Researcher: Which surface does the binder cover on this DUF4440 domain-containing protein from Geobacteraceae? Here are the two chains.

Target: MKRAVFCLLILIIAGCGGSEADRQAVTAVAVKRQQALNSKDIALYISLLSGDYQDKGKNLAAKKAELEATFNAFDRLDYRFSDPRVDIKGDRATISGDYVLRVTTKGKDLSLEGKEHILLKKEHGGWKIIGGL

Starting 67-residue minibinder: DELIDVLIDLIRSFFRSSHDDPHDRRRVYLSSRGGDHRIREVEYDADDDDEDGFRRVAQYLIEFLED

Modelled complex:
Amino acid sequence: MKRAVFCLLILIIAGCGGSEADRQAVTAVAVKRQQALNSKDIALYISLLSGDYQDKGKNLAAKKAELEATFNAFDRLDYRFSDPRVDIKGDRATISGDYVLRVTTKGKDLSLEGKEHILLKKEHGGWKIIGGL
Amino acid sequence: DELIDVLIDLIRSFFRSSHDDPHDRRRVYLSSRGGDHRIREVEYDADDDDEDGFRRVAQYLIEFLED
Repeated sequence: MKRAVFCLLILIIAGCGGSEADRQAVTAVAVKRQQALNSKDIALYISLLSGDYQDKGKNLAAKKAELEATFNAFDRLDYRFSDPRVDIKGDRATISGDYVLRVTTKGKDLSLEGKEHILLKKEHGGWKIIGGL
Repeated sequence: DELIDVLIDLIRSFFRSSHDDPHDRRRVYLSSRGGDHRIREVEYDADDDDEDGFRRVAQYLIEFLED
């Protein structure tokens, strides 16, 4: 029956979802980072970073200290990441896209916008950010 | 408790761009909270992606915040 063949094709397509699952997992890291910034959730944010994070002389501990200082300096953070583009090669990935970050302090707003390029590696616990922050 | 250091780190973290796009524009919009007045727009091109560039932008923002 045509319905049975169609259901079988769907199952076959779903069985080839290994790279799709990786794309969804990598995208979820960016979504969770946005959530962490918008809720000032240090634990969530740091959980997205590799223990081996290293970029431009800053390791995980340095990035955590930066985040703590940033959350303490501003009354509100409002971060939006859009138009994500995911590139996966083996156990490495890059998320690229546009951001707008608005921070508020002393009754004044600063809005920053530009592009982000976030580097990830697939680890035992899932995809983790290894650079680009 | 150094706001300048926080702003340098913020600019470094969020203004880092790929050097593959030399026309990538980064913008900072400044306004008073509770008003819709935009006082200044700071824009710099990717060629200022060094520590001196980040410090210059951060110092500019500090002057606005302390104004």

Modeller: It covers an exposed strand edge and the neighbouring hydrophobic surface. The binder's first strand pairs with the target from Gly107 to Glu113, its first helix lies against the target's Phe74, Leu101 and Leu112, and its second helix ends near the target's Lys108. All structures and binding effects here are computed, with nothing measured in the laboratory. Each variant is compared with the reference, the best design up to that point.

Researcher: What happens with L3K, F14V and D24A?

Modeller: The set is predicted to be tolerated, with no clear gain, so the reference stays. In the first helix, Lys3 rests on the target's Ala73, while Val14 leaves the phenylalanine's site around the target's Tyr79, Tyr99, Leu101 and Glu116 for Leu112 and Glu113. In the following loop, Ala24 gives up contact with the target's Lys115. Opposing effects could be cancelling.

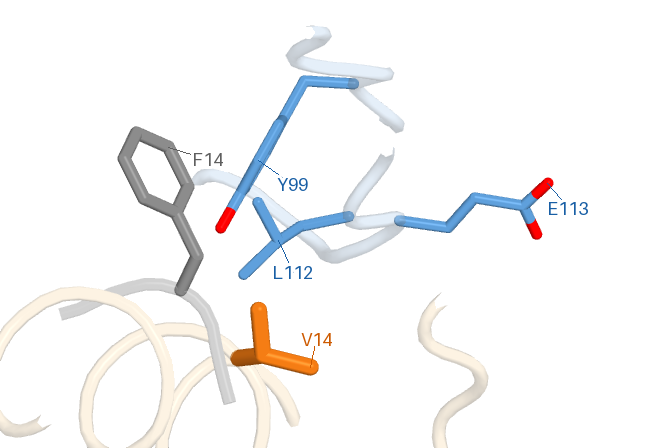
F14V near the target's Tyr99, Leu112 and Glu113, with the old binder overlaid on the new pose, the old side chain gray, the new one orange and target residues blue. Throughout, dashed lines are the polar contacts of just the one model drawn; the discussion ignores those that don't recur across predictions.

Researcher: And F14V alone?

Modeller: It outperforms the start in silico and becomes the reference. Val14 again trades the aromatic ring's contacts for the target's Leu112, and the binder's Asp24 gains a salt bridge to the target's Lys115. A smaller side chain may let the helix settle more comfortably. The comparison also suggests that L3K, D24A or both offset this benefit earlier.

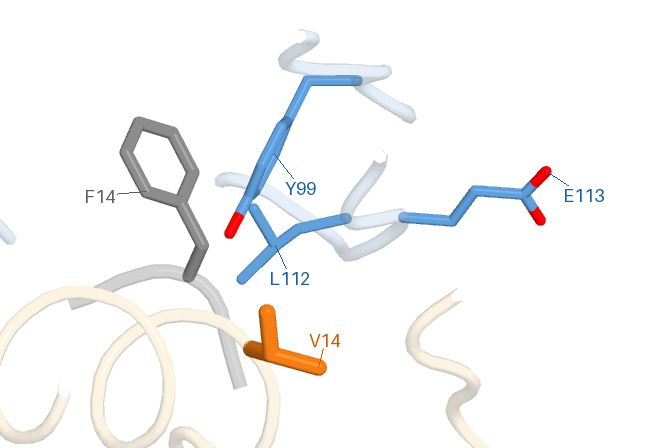
F14V with the target's Tyr99, Leu112 and Glu113, the old binder overlaid on the new pose.

Researcher: What about R26E with V28M?

Modeller: That variant is far less likely to bind, by the model, which cannot place it reliably. In the reference, loop residue Arg26 grazes the target's Glu113, and Val28 in the strand touches the target's Leu112. Glutamate could repel Glu113, and methionine has less preference for strands than valine, but neither cause is isolated.

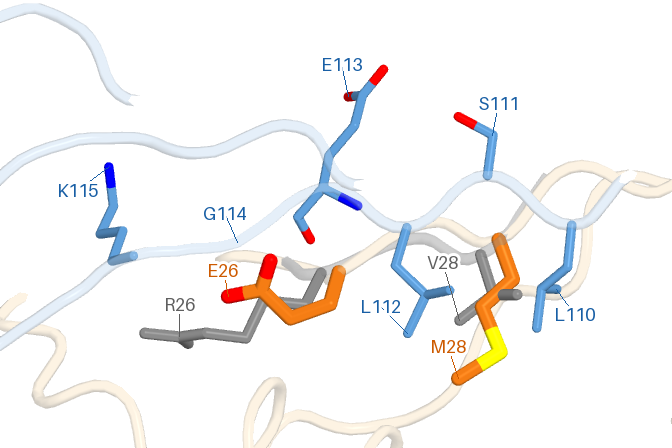
V28M and R26E beside the target's strand from Leu110 to Lys115.

Researcher: How do D20L, V28I and F64M fare?

Modeller: They are predicted to be advantageous, and all three are carried forward. Ile28 keeps the contact with the target's Leu112 and, like valine, has a branched shape suited to strands. Met64, in the second helix, retains a backbone hydrogen bond to the target's Lys108 without the ring's packing. Leu20, in the first helix, has no lasting partner where aspartate brushed the target's His117. These small shifts do not explain the gain.

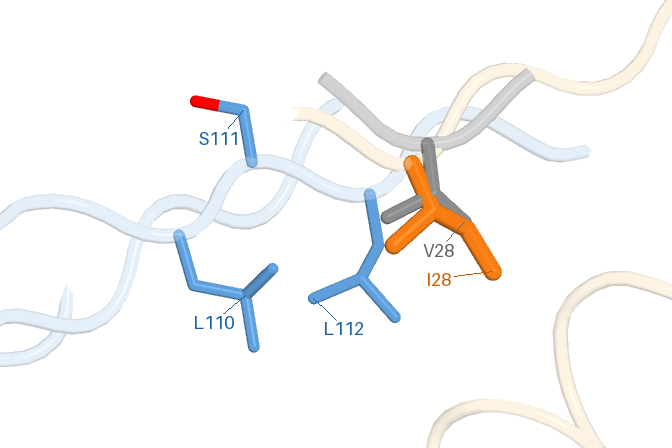
V28I next to the target's Leu110, Ser111 and Leu112.

Researcher: What do D1S and V14A do?

Modeller: By the score they are about level with the reference, which is retained. The binder's first residue stays clear of the target either way. Ala14 loses the contact with the target's Leu112 but makes a backbone hydrogen bond to the target's Tyr99, so this position seems to need little bulk.

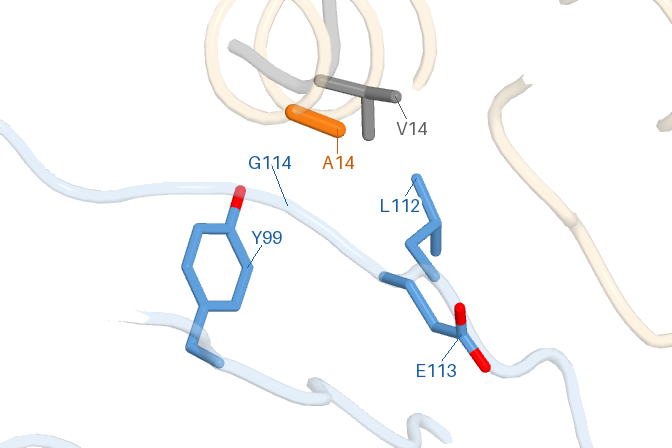
V14A with the target's Tyr99, Leu112, Glu113 and Gly114.

Researcher: And L10M with D67N?

Modeller: This pair underperforms in silico and is dropped. In the first helix, Met10 keeps leucine's contacts with the target's Phe74 and Leu112 and also reaches Val103. Terminal Asn67 preserves the backbone hydrogen bond to the target's Lys108, while the binder's Arg16 loses its bond to the target's Gly132 backbone. Methionine's flexibility may carry a cost, as may removing a negative charge near a lysine.

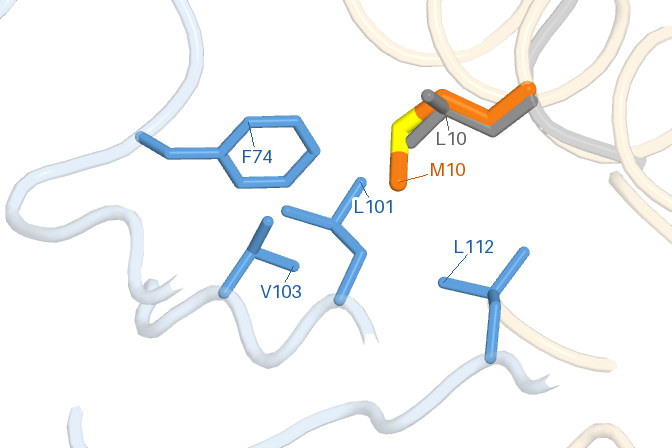
L10M among the target's Phe74, Leu101, Val103 and Leu112.

Researcher: What is the outcome for D21T and L65F?

Modeller: They are expected to hurt badly, and the binder's position becomes uncertain. Asp21 is a loop residue without a persistent target contact, whereas Leu65, in the second helix, nestles against the target's Thr105 and Lys108. A rigid ring may fit poorly there, though losing the aspartate could also disturb the binder's own loop.

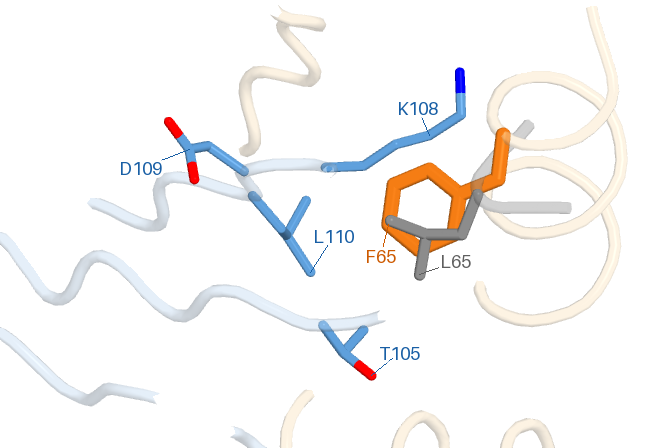
L65F near the target's Thr105, Lys108, Asp109 and Leu110.

Researcher: How about L10Y and M64Y?

Modeller: The variant is far inferior by the score, with no dependable complex to inspect. The reference's Leu10 sits between the target's Phe74 and Leu112, where tyrosine would add bulk and a hydroxyl needing a partner. Tyr64 also puts a ring where methionine's backbone bonds to the target's Lys108. Either could be responsible.

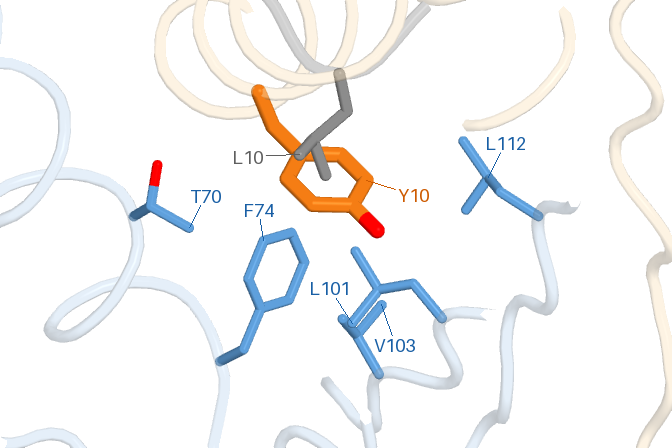
L10Y with the target's Thr70, Phe74, Leu101, Val103 and Leu112.

Researcher: What follows from L3F, R27E and L30A?

Modeller: Together they make the design less likely to bind, by the model. Phe3 extends leucine's contact with the target's Phe74 to Ala73 and Thr105, but the binder's strand loosens. Glu27 loses arginine's backbone pairing with the target's Glu113 and brings a like charge toward it, and Ala30 only skims the target's Leu110. The strand's losses plausibly outweigh the helix's extra contact.

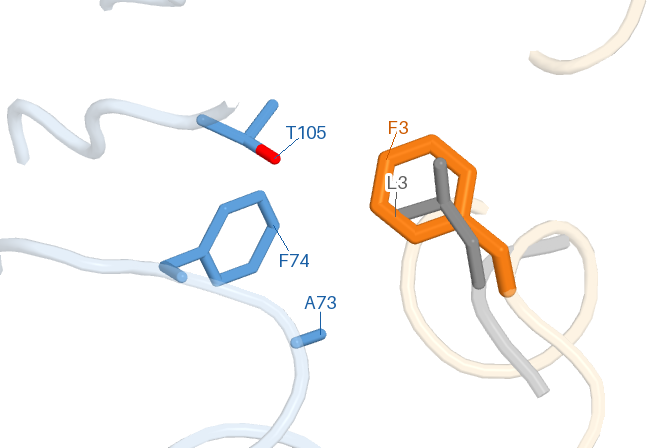
L3F beside the target's Ala73, Phe74 and Thr105.

Researcher: And V6I with R27Q?

Modeller: These are predicted to be severely damaging, leaving no trustworthy binding arrangement. Val6, in the first helix, fits against the target's Ala69, Thr70, Ala73 and Phe74, where even one extra carbon might crowd it. Glutamine could still pair through its backbone, but lacks Arg27's positive charge beside the target's Glu113. The two effects cannot be separated.

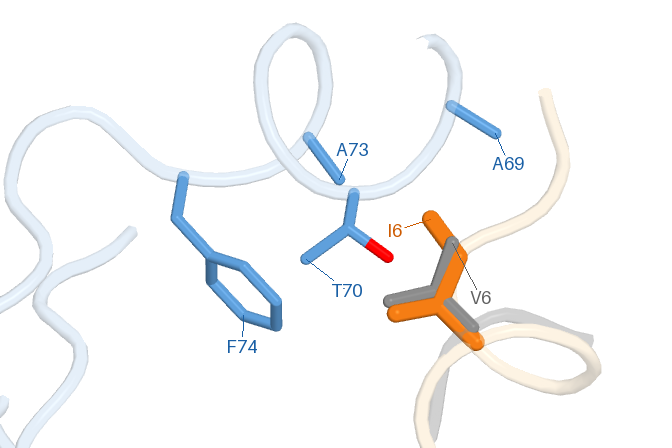
V6I facing the target's Ala69, Thr70, Ala73 and Phe74.

Researcher: What about L10F, R16I and D24E?

Modeller: The trio underperforms heavily in silico, and its placement is unresolved. Phe10 may be too large for leucine's spot by the target's Phe74 and Leu112. In the same helix, Arg16 touches the target's Leu133 and hydrogen-bonds to the Gly132 backbone, which isoleucine's side chain cannot do. D24E looks milder, lengthening an acid that only lightly meets the target's Lys115 in this reference.

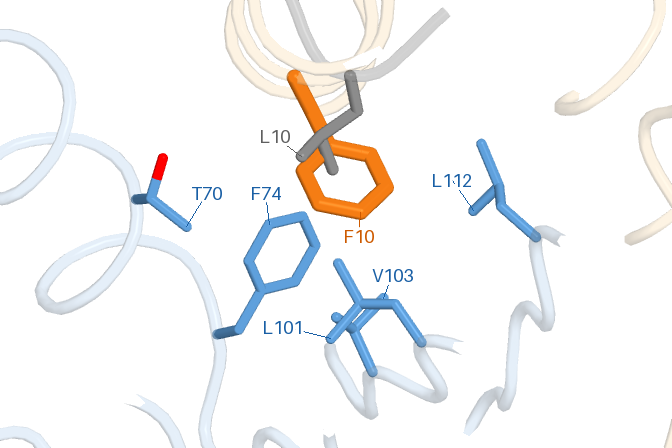
L10F amid the target's Thr70, Phe74, Leu101, Val103 and Leu112.

Researcher: How does the design respond to V6K and V14I?

Modeller: It is much less likely to bind, by the model, and no convincing complex emerges. Lysine puts a long, charged chain into Val6's largely nonpolar site on the target's helix. Isoleucine modestly enlarges Val14 beside the target's Leu112. Since the starting design accommodates phenylalanine at 14, I suspect the lysine more, though that is an inference.

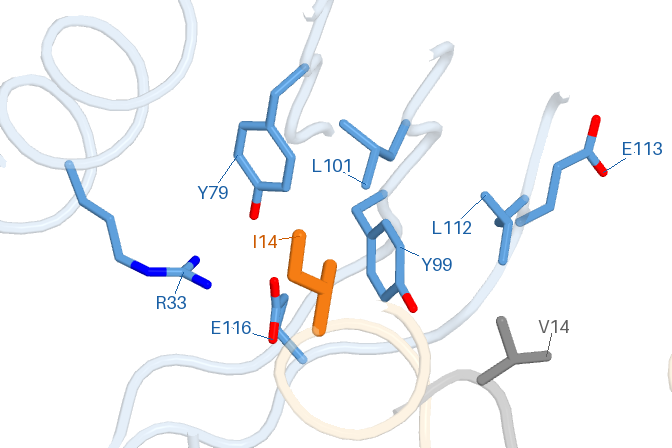
V14I overlaid on the earlier design's pose, with target residues including Tyr99, Leu101, Leu112 and Glu116.

Researcher: And V6A with S31N?

Modeller: They are expected to hurt, so the reference stands. Ala6 still touches the target's Phe74 but no longer reaches Ala69, Thr70 or Ala73, suggesting an underfilled site. Asn31 preserves backbone pairing with the target's Asp109, although asparagine is generally a poor strand former. Nearby, the binder's Leu30 slips off the target's Leu110.

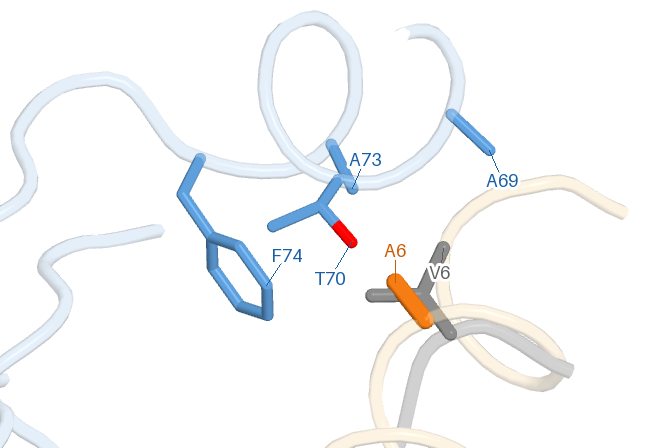
V6A opposite the target's Ala69, Thr70, Ala73 and Phe74.

Researcher: What do L3A and S17D give?

Modeller: A variant far inferior by the score, whose docking is too uncertain to read. Alanine removes most of the side chain that Leu3 lays against the target's Phe74. Ser17 has no stable target contact, but aspartate there adds charge and may weaken the first helix. Neither can take the blame alone.

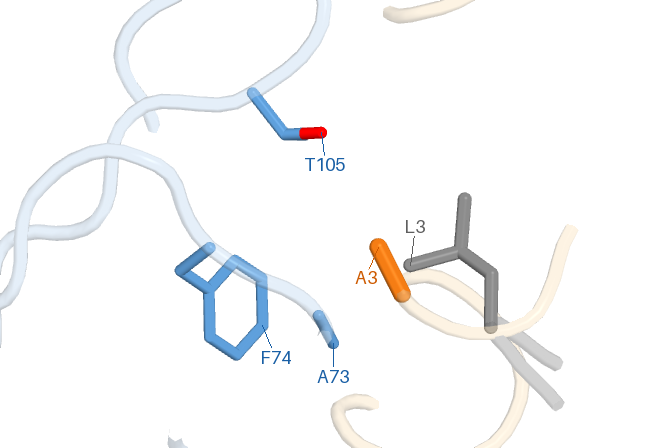
L3A near the target's Ala73, Phe74 and Thr105.

Researcher: What happens with S13H and S31T?

Modeller: They are expected to help, and both enter the reference. In the first helix, Ser13 hardly reaches the target's Tyr99, whereas His13 lies against the target's Tyr99, Glu116 and Leu133 and hydrogen-bonds to Glu116. A polar ring suits that mixed surface. Thr31 keeps the backbone pairing with the target's Asp109 and may steady the strand, so the credit could be shared.

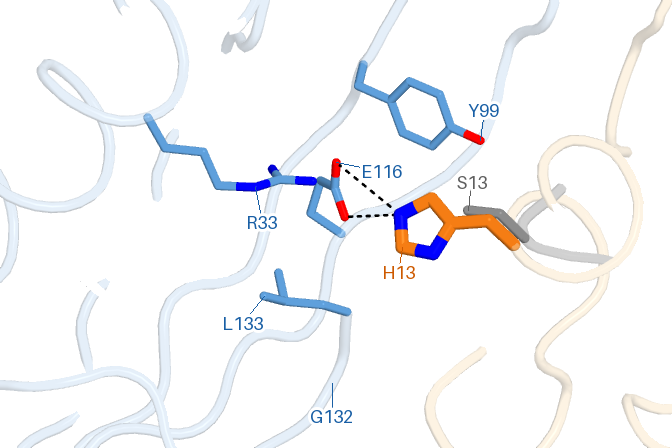
S13H with the target's Arg33, Tyr99, Glu116, Gly132 and Leu133.

Researcher: How about D9N and S32D?

Modeller: The pair is predicted to be strongly advantageous and is carried forward. In the first helix, Asp9 forms a salt bridge with the target's Lys58 but also presses against the target's Glu66. Asn9 gives up the bridge and keeps the Glu66 contact, presumably relieving repulsion. In the strand, Asp32 rests against the target's positively charged Lys108, which serine scarcely touches. The binder's Arg27 also gains a salt bridge to the target's Glu113. Either substitution may drive the gain.

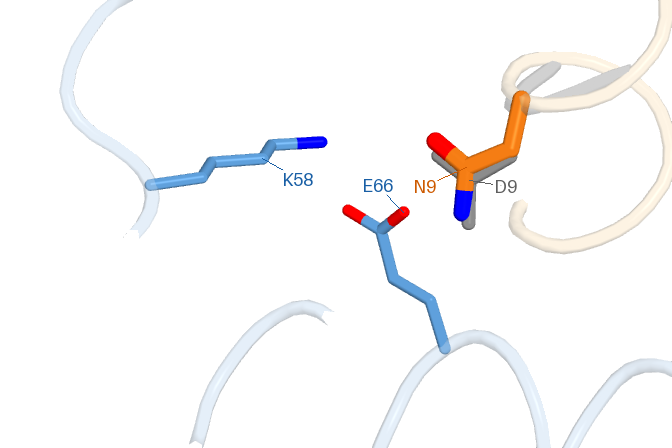
D9N beside the target's Lys58 and Glu66.

Researcher: And M64F?

Modeller: It underperforms by a wide margin in silico and is not kept. Met64 is by now only just in touch with the target's Lys108. Phe64 leans on that lysine and restores the backbone hydrogen bond, but the binder's Asp32 and Leu65 both lose contact with it, and the binder's Arg16 leaves the target's Leu133. The ring seems to displace more useful interactions, though the size of the penalty may depend on the substitutions around it.

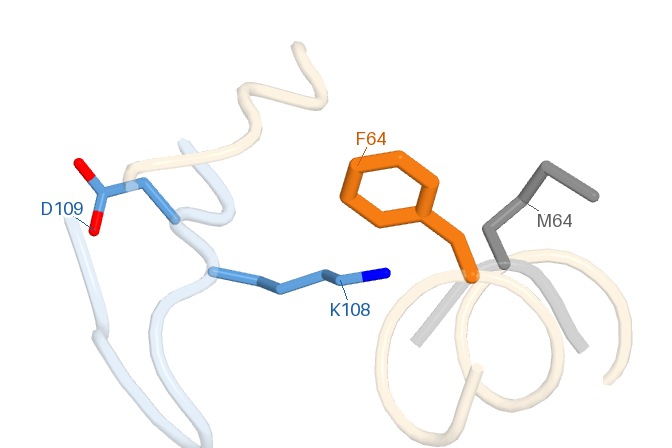
M64F next to the target's Lys108 and Asp109.

Researcher: Which design is best overall?

Modeller: The one combining D9N, S13H, F14V, D20L, V28I, S31T, S32D and F64M. It is far superior to the start by the score, and its interface is predicted with confidence.

Final sequence: DELIDVLINLIRHVFRSSHLDPHDRRRIYLTDRGGDHRIREVEYDADDDDEDGFRRVAQYLIEMLED

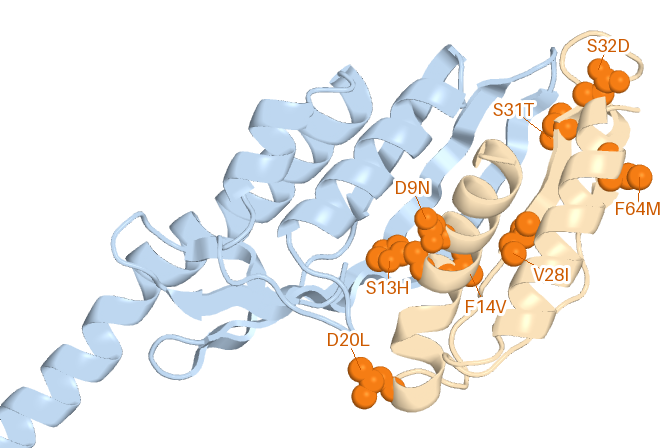
The whole final complex, with the target pale blue, the binder pale orange and side chains that differ from the start as orange spheres.

Researcher: What does this target want from a binder?

Modeller: The predictions favor a strand that pairs through binder positions 27, 29, 31 and 33 with the target's Glu113, Ser111, Asp109 and Gly107. Arginines at 27 and 33 complement the target's acids, Leu30 covers the target's Leu110, and branched residues at 28 and 31 appear suitable.

On the first helix, they favor Leu3, Val6 and Leu10 around the target's Phe74, a neutral residue at 9 facing the target's Glu66, histidine at 13 by the target's Glu116, a small side chain at 14, and Arg16 reaching the target's Asp55 and Gly132. Around the target's Lys108, they favor Asp32 and Leu65, with methionine at 64.

The clearest things to avoid are phenylalanine at 14 and 64, each tested alone. With less certainty, because those substitutions come in groups, the predictions also disfavor resizing 6, putting rings at 10 or 65, and removing the positive charge at 16 or 27.